User: The target is archaeal bis(5'-nucleosyl)-tetraphosphatase [asymmetrical]: MPQEHSVGIILFNKDQYLLLRYVSGHWGYVKGNVEGNETPEETARRELKEETGITTVFFVKGFLESEGYFYKKEGNTVHKQVEYFLGETQETQVTLSKEHKDFAWLSYQEAINRLSFAAGKELLQKAEKFKKYQ

The starting antibody Fv, numbered sequentially along each chain, is: VH: QVQLVQSGAEVKKPGASVKVSCKASGYTSTNDAFHWVRQAPGQGLEWMGYIYINSGETSYHQNFKDRVTMTRDTSISTAYMELSRLRSDDTAVYYCARSLEDFQVPGLFVIWGQGTTVTVSS VL: DIVMSQSPSSLSASVGDRVTITCKSSQSIYDKHYHNDFLAWYQQKPGKSPKLLIYWADSRESGVPDRFSGSGSGTDFTLTISSLQPEDFATYYCQQYRYDPTFGQGTKLEIK

The two are predicted to dock like this:
């Protein structure tokens, strides 16, 4: 069964989380596909830079949450998987790529309200809980 | 399973306003956005905009931006679309539509309301 | 807005025929984050709400008969009905959802 693998980052600075508004209008996180022989951390850093211009991030050890689903493409069943890191940055300046039309640094409660999908809200709940027990 | 139940048919005169409701009921696996799409008699589908019900954030198509207002009441899982300064060419069936959560995009319309016929005539 | 152009505008065919409807977008609707083209096909029968048939260009929605298939990528997309049935009389719309949604003008399928 073919697999597709994407990596995302739940990025924070102090008590605020970065959300991006995709051109489709929804709010979510930095994410993108693994390219070549990249490790997931290499993918995460590359996508962060490409989508936001942010280059300095410290990944919180022990946090790795994923989600997956199955669908058919050209007669094949495909498993889509997105793995999320939790990362800290001191860089708050954001330069968006063409994939996004807005961004916001939001407190936990503001971010929970802003996120468009339940899966994104669940990820943030896990991240906030994990962050508190560091 | 989720159902979208819309308010009943309306007959209006030019210059009036109409407010259509769309109530989500049943166990929801849909995302937070309610989209509105209209269809004039014998014509195709025209997207009007959306509202994210929890945040209240809206986005309107340019053709409706100065006449449409989308609102919501989260306590009853209901979205509203109000179109003002009605013209005869606003006669259409107005649909609300939503995506399922697992697609993670707002604009794929898996679940549709039954439609609300709005007739604008002098 | 992303313009979606369908062809043909109308089509007459007999039960059992293979029918093909095309849809072209004015720019790519491929999203590299998901490795998917954000293209849907809907069926609408008179007096009824549209019904989703195909999403991500080629994925069949639950409950949709396997005679319906979608194909294509980038800007060029096709809906195929492999053996037309009497209940397939309807209007068919393509739609992109990579950006603010836009629909093709529709293809009315009439049974001879």
């Amino acid at each position: 069964m073919p697999q597709e693998h994407s990596v995302g980052i739940i990025l924070f600075n102090k008590d605020q989380y970065l959300l991006l508004r995709y051109v489709s209008g929804h709010w979510g996180y930095v994410k993108g596909n693994v390219e070549g022989n990249e490790t997931p951390e290499e993918t995460a850093r590359r996508e962060l830079k490409e989508e936001t211009g942010i280059t300095t991030v410290f990944f919180v050890k022990g946090f790795l949450e994923s989600e997956g689903y199955f669908y058919k493409k050209e007669g094949n069943t495909v498993h889509k998987q997105v793995e999320y890191f939790l990362g800290e940055t001191q860089e708050t300046q954001v330069t968006l790529s063409k994939e996004h039309k807005d961004f916001a640094w939001l407190s936990y409660q503001e971010a929970i309200n802003r996120l468009s999908f339940a899966a994104g809200k669940e990820l943030l709940q896990k991240a906030e809980k994990f962050k508190k027990y560091q | 399973q989720v159902q979208l139940v819309q308010s009943g048919a309306e007959v209006k005169k030019p210059g009036a306003s109409v407010k259509v409701s769309c109530k989500a009921s049943g166990y929801t696996s849909t995302n937070d956005a309610f989209h509105w799409v209209r269809q004039a008699p014998g014509q195709g589908l025209e997207w009007m905009g959306y509202i994210y019900i929890n945040s209240g954030e809206t986005s309107y198509h340019q053709n409706f931006k100065d006449r449409v207002t989308m609102t919501r009441d989260t306590s009853i899982s209901t979205a509203y679309m109000e179109l003002s300064r009605l013209r005869s060419d606003d006669t259409a069936v107005y649909y609300c539509a939503r995506s399922l959560e697992d697609f993670q995009v707002p604009g794929l319309f898996v679940i549709w309301g039954q439609g609300t016929t709005v007739t604008v005539s002098s | 807005d992303i313009v979606m152009s369908q062809s043909p505008s109308s089509l007459s065919a007999s039960v059992g025929d293979r029918v093909t409807i095309t849809c072209k977008s004015s720019q790519s609707i491929y999203d590299k984050h998901y490795h998917n083209d954000f293209l849907a096909w809907y069926q609408q029968k008179p007096g009824k709400s549209p019904k989703l048939l195909i999403y991500w260009a080629d994925s069949r929605e639950s409950g949709v008969p396997d005679r319906f298939s979608g194909s294509g990528s980038g800007t060029d997309f096709t809906l195929t009905i492999s053996s037309l049935q009497p209940e397939d009389f309807a209007t068919y719309y393509c739609q992109q959802y990579r950006y603010d949604p836009t629909f093709g003008q529709g293809t009315k399928l009439e049974i001879k």

Expert: All structures and binding outcomes here are computed predictions, not measurements.

User: The first step pairs VH Glu101Ile with VL Tyr34Gly. Glu101 in CDR-H3 rests against target Phe117 and Ala118 and hydrogen-bonds to the Ala118 backbone. Tyr34 in CDR-L1 grazes several target residues, including Tyr69 and Tyr71. Briefly: these edits and binding?

Expert: They greatly impair predicted binding, and no reliable pose emerges. A lost hydrogen bond or a loop loosened by glycine could contribute, but neither edit can be blamed alone.

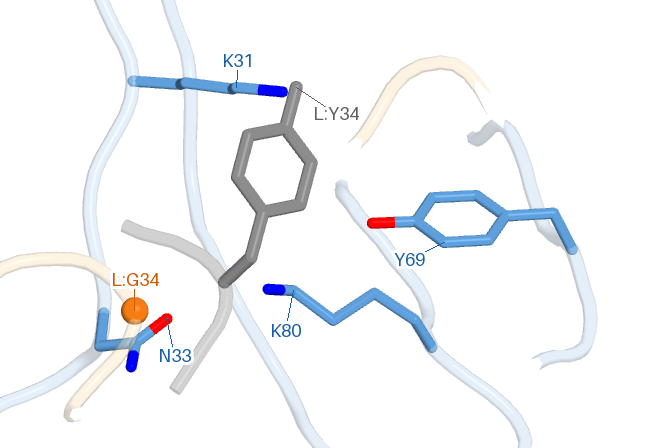
VL Tyr34Gly, with the old side chain gray, the new residue orange, and target Lys31, Asn33, Tyr69 and Lys80 blue. Throughout, dashed lines are the polar contacts of just the one model drawn; the description keeps to bonds found in a majority of the models.

User: VH Val105 in CDR-H3 only brushes target Phe117. Does Val105Tyr bring about stronger binding than that of the running best?

Expert: No, predicted binding weakens. The binder's placement is uncertain, so crowding by the larger ring is only a guess.

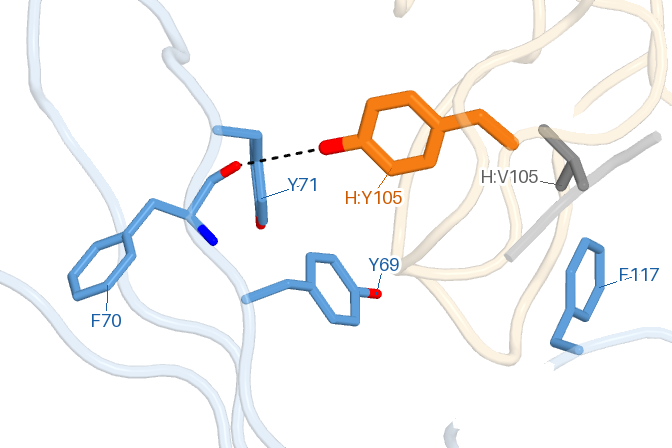
VH Val105Tyr with target Tyr69, Phe70, Tyr71 and Phe117.

User: VL Arg98 in CDR-L3 forms a salt bridge with target Glu99. Would Arg98Tyr make the binder better?

Expert: Probably not; it looks far worse in the prediction, with no dependable pose. Removing the positive charge may leave target Glu99 without a partner it needs in this design.

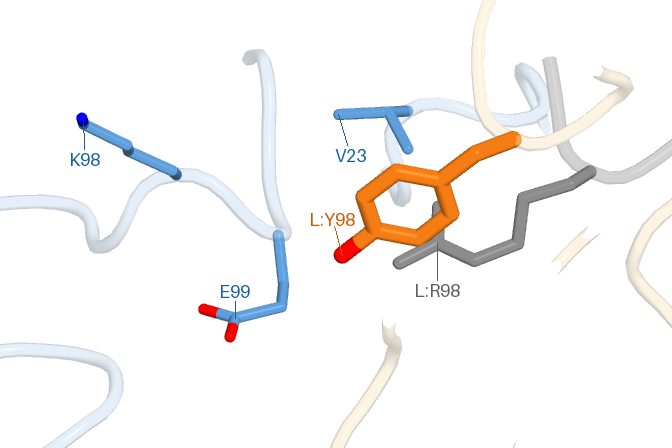
VL Arg98Tyr with target Val23, Lys98 and Glu99.

User: VH Ser55 in CDR-H2 scarcely reaches target Asn113. Is Ser55Glu better, worse, or the same as the running best?

Expert: About the same, as modelled, so the starting design stays. Glutamate lies against target Asn113 and Arg114 and forms a salt bridge with the latter. That attraction may only repay the cost of shedding water.

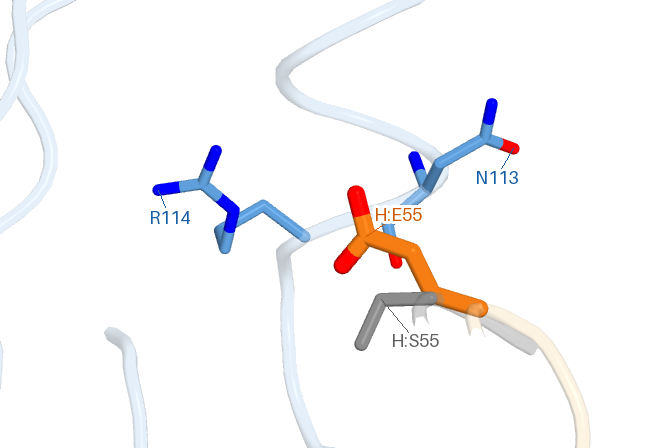
VH Ser55Glu with target Asn113 and Arg114.

User: In CDR-L1, VL Lys32 hydrogen-bonds through its backbone to target Asn33, while VL Tyr34 makes only glancing contacts. What happens to affinity with Lys32Arg and Tyr34His?

Expert: Predicted affinity rises, and both edits carry forward. Arg32 forms salt bridges with target Glu47, Glu51 and Glu99, and His34 settles against target Tyr69. VL Arg98 loses its bridge to Glu99. Arginine's broad charged group plausibly suits this acidic cluster, though the step does not separate the two edits.

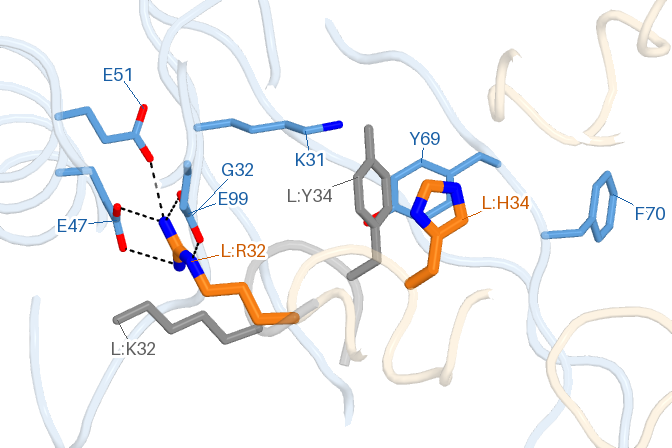
VL Lys32Arg and Tyr34His with target Glu47, Glu51, Tyr69 and Glu99.

User: VH Tyr50 in CDR-H2 hydrogen-bonds to target Arg21. Does Tyr50Arg tend to improve or spoil binding?

Expert: It seems to do neither in the prediction, so tyrosine stays. The new arginine touches target Gly25 and hydrogen-bonds to its backbone, but repulsion from target Arg21 may cancel any benefit.

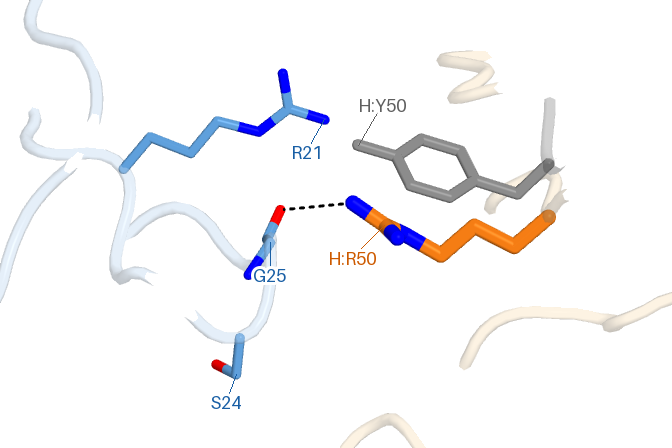
VH Tyr50Arg with target Arg21, Ser24 and Gly25.

User: VL His33 contacts target Lys31 and bonds through its backbone to target Tyr69, which VL His34 also touches. VL Asp100 in CDR-L3 forms a salt bridge with target Lys101. Briefly: His33Leu, His34Phe and Asp100Val together, and binding?

Expert: They severely impair predicted binding. Leu33 meets target Lys31 and Gly32, and Phe34 meets target Tyr69 and Tyr71, but Val100 gives up the salt bridge and hardly reaches the target. The added nonpolar contact may not repay the lost polar chemistry, though no single edit is isolated.

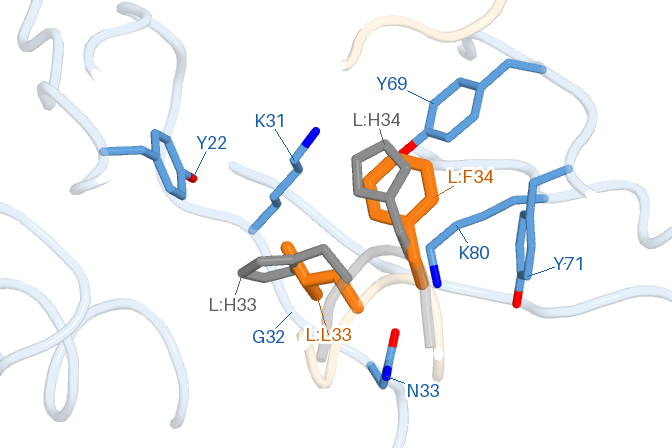
VL His33Leu and His34Phe with target Lys31, Gly32, Tyr69, Tyr71 and Lys80.

User: VH Ser59 in CDR-H2 grazes target Arg21, and VH Glu101 touches target Ala118 and bonds to its backbone. Do Ser59Thr and Glu101Asp bring about stronger binding?

Expert: No; computed binding roughly matches the running best, and neither is kept. Thr59 hydrogen-bonds to target Arg21, while Asp101 keeps the Ala118 bond and contacts target Phe117. These conservative edits probably preserve much the same chemistry.

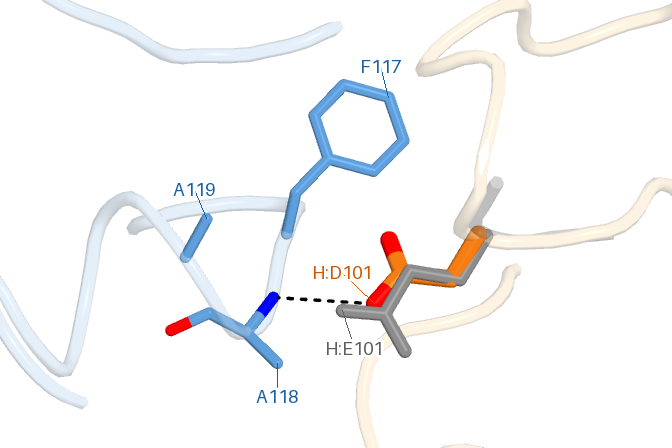
VH Glu101Asp with target Phe117, Ala118 and Ala119.

User: VL Arg98 now makes just a backbone-to-backbone hydrogen bond with target Ser24. Would Arg98Tyr make this version of the binder better?

Expert: Probably, yes. It is predicted to bind better and becomes the running best. Tyrosine keeps the backbone bond and rests against target Val23. With VL Arg32 now pairing with target Glu99, the charge at VL position 98 is presumably dispensable, which would explain why the same edit fares so badly in the starting design.

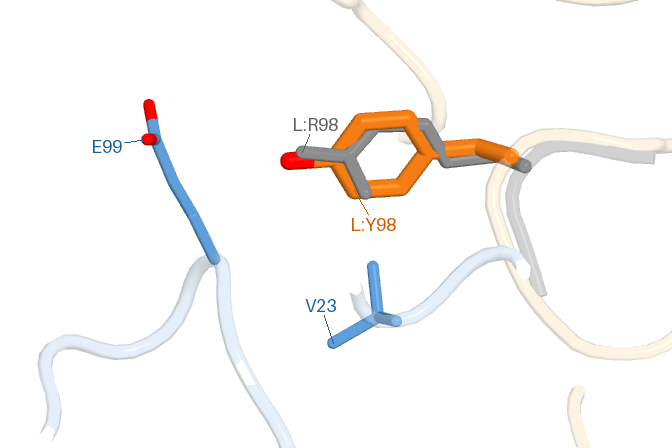
VL Arg98Tyr with target Val23 and Glu99.

User: VL Arg32 bridges target Glu47, Glu51 and Glu99 and hydrogen-bonds to the backbone of target Lys31. What happens to affinity with Arg32Leu?

Expert: Predicted affinity falls sharply. Leucine loses all those interactions and merely skims target Asn33 and Glu99. As a lone edit, it suggests that this acidic cluster needs a positive, hydrogen-bonding partner.

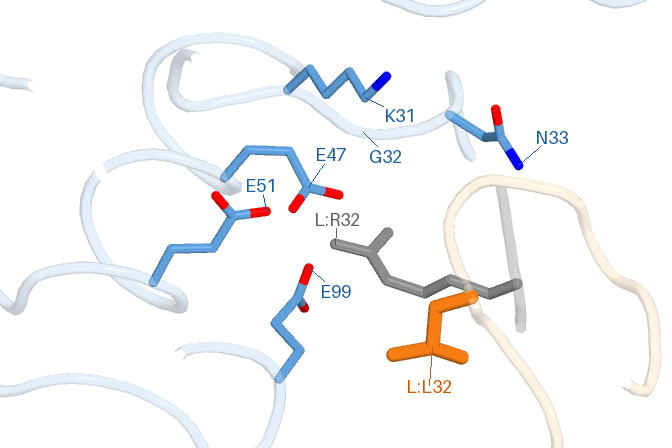
VL Arg32Leu with target Lys31, Asn33, Glu47, Glu51 and Glu99.

User: VH Glu101 lies against target Phe117 and bonds to the Ala118 backbone. Does Glu101Pro tend to improve or spoil binding?

Expert: It tends to spoil modelled binding. Proline makes no lasting target contact, and beyond that loss, its ring may restrict the CDR-H3 backbone unfavorably.

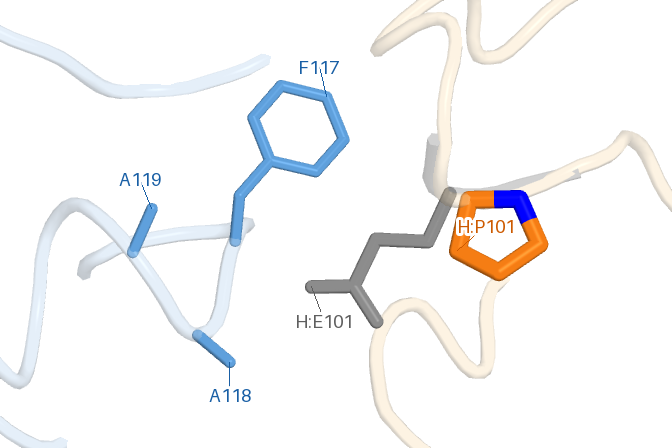
VH Glu101Pro with target Phe117, Ala118 and Ala119.

User: VH Phe109 in CDR-H3 has no stable target contact, while VL His34 sits against target Tyr69 and Tyr71. Is Phe109Leu with His34Phe better, worse, or the same as the running best?

Expert: Far worse, by prediction. Leu109 still makes no stable contact and Phe34 touches the same tyrosines, so the local contacts do not explain it. Elsewhere, hydrogen bonds vanish from VH Asp102, VH Gln104 and VL Arg32 to target Phe70, Glu67 and Lys31, respectively. Either edit might shift the loops.

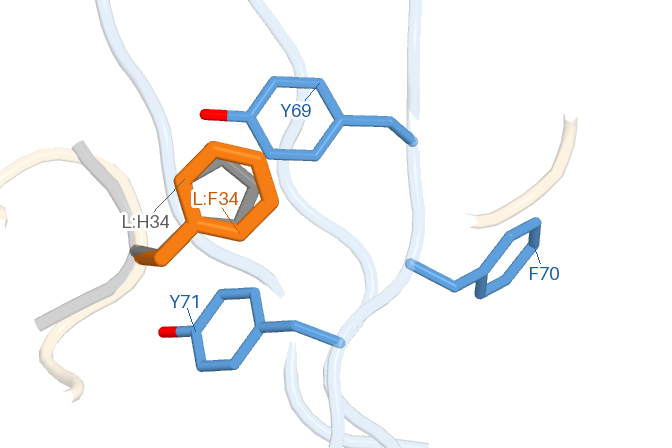
VL His34Phe with target Tyr69, Phe70 and Tyr71.

User: VH Gly107 in CDR-H3 has no persistent contact with the target. Briefly: Gly107Asn and binding?

Expert: It improves predicted binding and carries forward. Asparagine hydrogen-bonds to the backbone of target Ser24, while neighboring VH Pro106 trades contact with Ser24 for target Phe117. The small polar side chain probably gives the loop an anchor that glycine cannot.

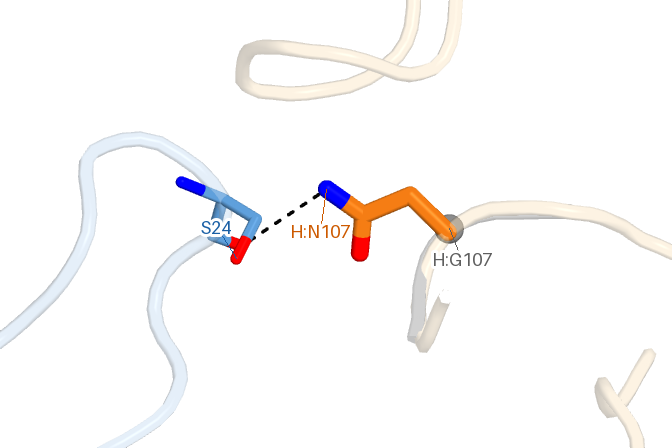
VH Gly107Asn with target Ser24.

User: VH Glu101 still engages target Phe117 and Ala118, VH Asp102 pairs backbone to backbone with target Phe70, and VL Ser59 in CDR-L2 touches target Lys72. Do VH Glu101Ile, VH Asp102Leu and VL Ser59Trp bring about stronger binding?

Expert: Yes, stronger binding is predicted, and all three are kept. Ile101 loses the Ala118 bond and only brushes Phe117. Leu102 keeps the backbone pairing and adds packing against Phe70, while Trp59 spreads across target Lys72, Lys73, Gly75 and Asn76. The extra buried surface may outweigh the lost bond, but the credit belongs to the set.

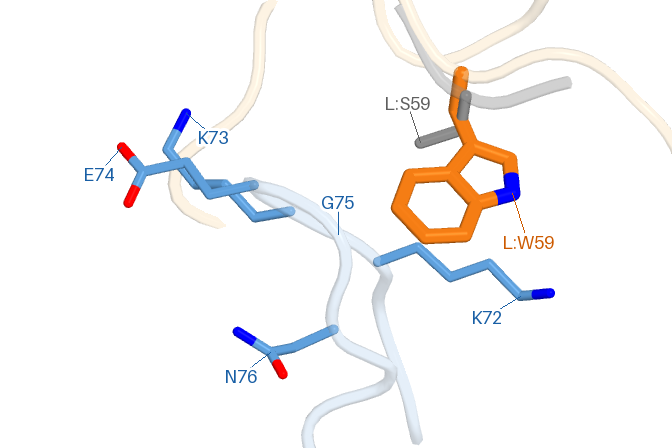
VL Ser59Trp with target Lys72, Lys73, Glu74, Gly75 and Asn76.

User: Which design is best overall?

Expert: The one carrying VH Glu101Ile, Asp102Leu and Gly107Asn with VL Lys32Arg, Tyr34His, Ser59Trp and Arg98Tyr. It is predicted to bind far better than the start, with a confidently modelled interface.

Its sequence is: VH: QVQLVQSGAEVKKPGASVKVSCKASGYTSTNDAFHWVRQAPGQGLEWMGYIYINSGETSYHQNFKDRVTMTRDTSISTAYMELSRLRSDDTAVYYCARSLILFQVPNLFVIWGQGTTVTVSS VL: DIVMSQSPSSLSASVGDRVTITCKSSQSIYDRHHHNDFLAWYQQKPGKSPKLLIYWADWRESGVPDRFSGSGSGTDFTLTISSLQPEDFATYYCQQYYYDPTFGQGTKLEIK

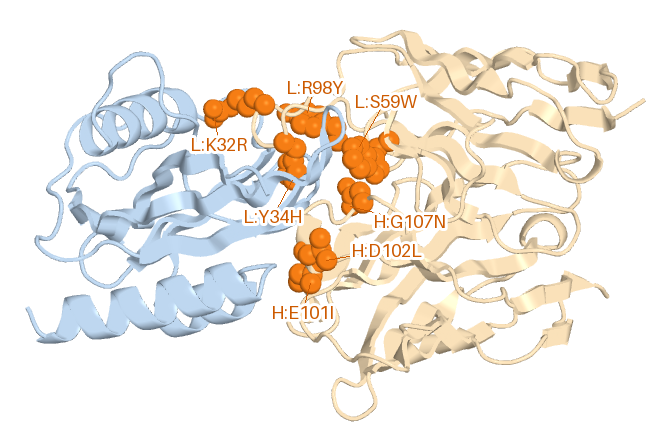
The whole final complex, with the target pale blue, the binder pale orange, and side chains that differ from the start as orange spheres.

User: What does this target want from a binder?

Expert: The predictions favor arginine at VL position 32, facing target Glu47, Glu51 and Glu99. With that in place, they favor VL Tyr98 against target Val23, and VH Asn107 bonding to the target's Ser24 backbone. Single edits support each choice.

They also favor broad packing along target Tyr69 to Asn76, using VL His34, VL Trp59 and VH Leu102, although that evidence comes from combined edits. Unchanged residues complete the modelled interface, including the aromatic VH Phe103 and VL Trp56 on that same stretch, VH Gln104 bonding to target Glu67, and the acidic VH Glu57 and VL Asp100 pairing with target Arg21 and Lys101.

The predictions disfavor leucine at VL position 32, proline at VH position 101, tyrosine at VH position 105, and leaving target Glu99 without a positive partner. Glycine or phenylalanine at VL position 34 is suspect, though each appears only alongside other edits. Extra polar contacts from CDR-H2 bring no clear predicted gain.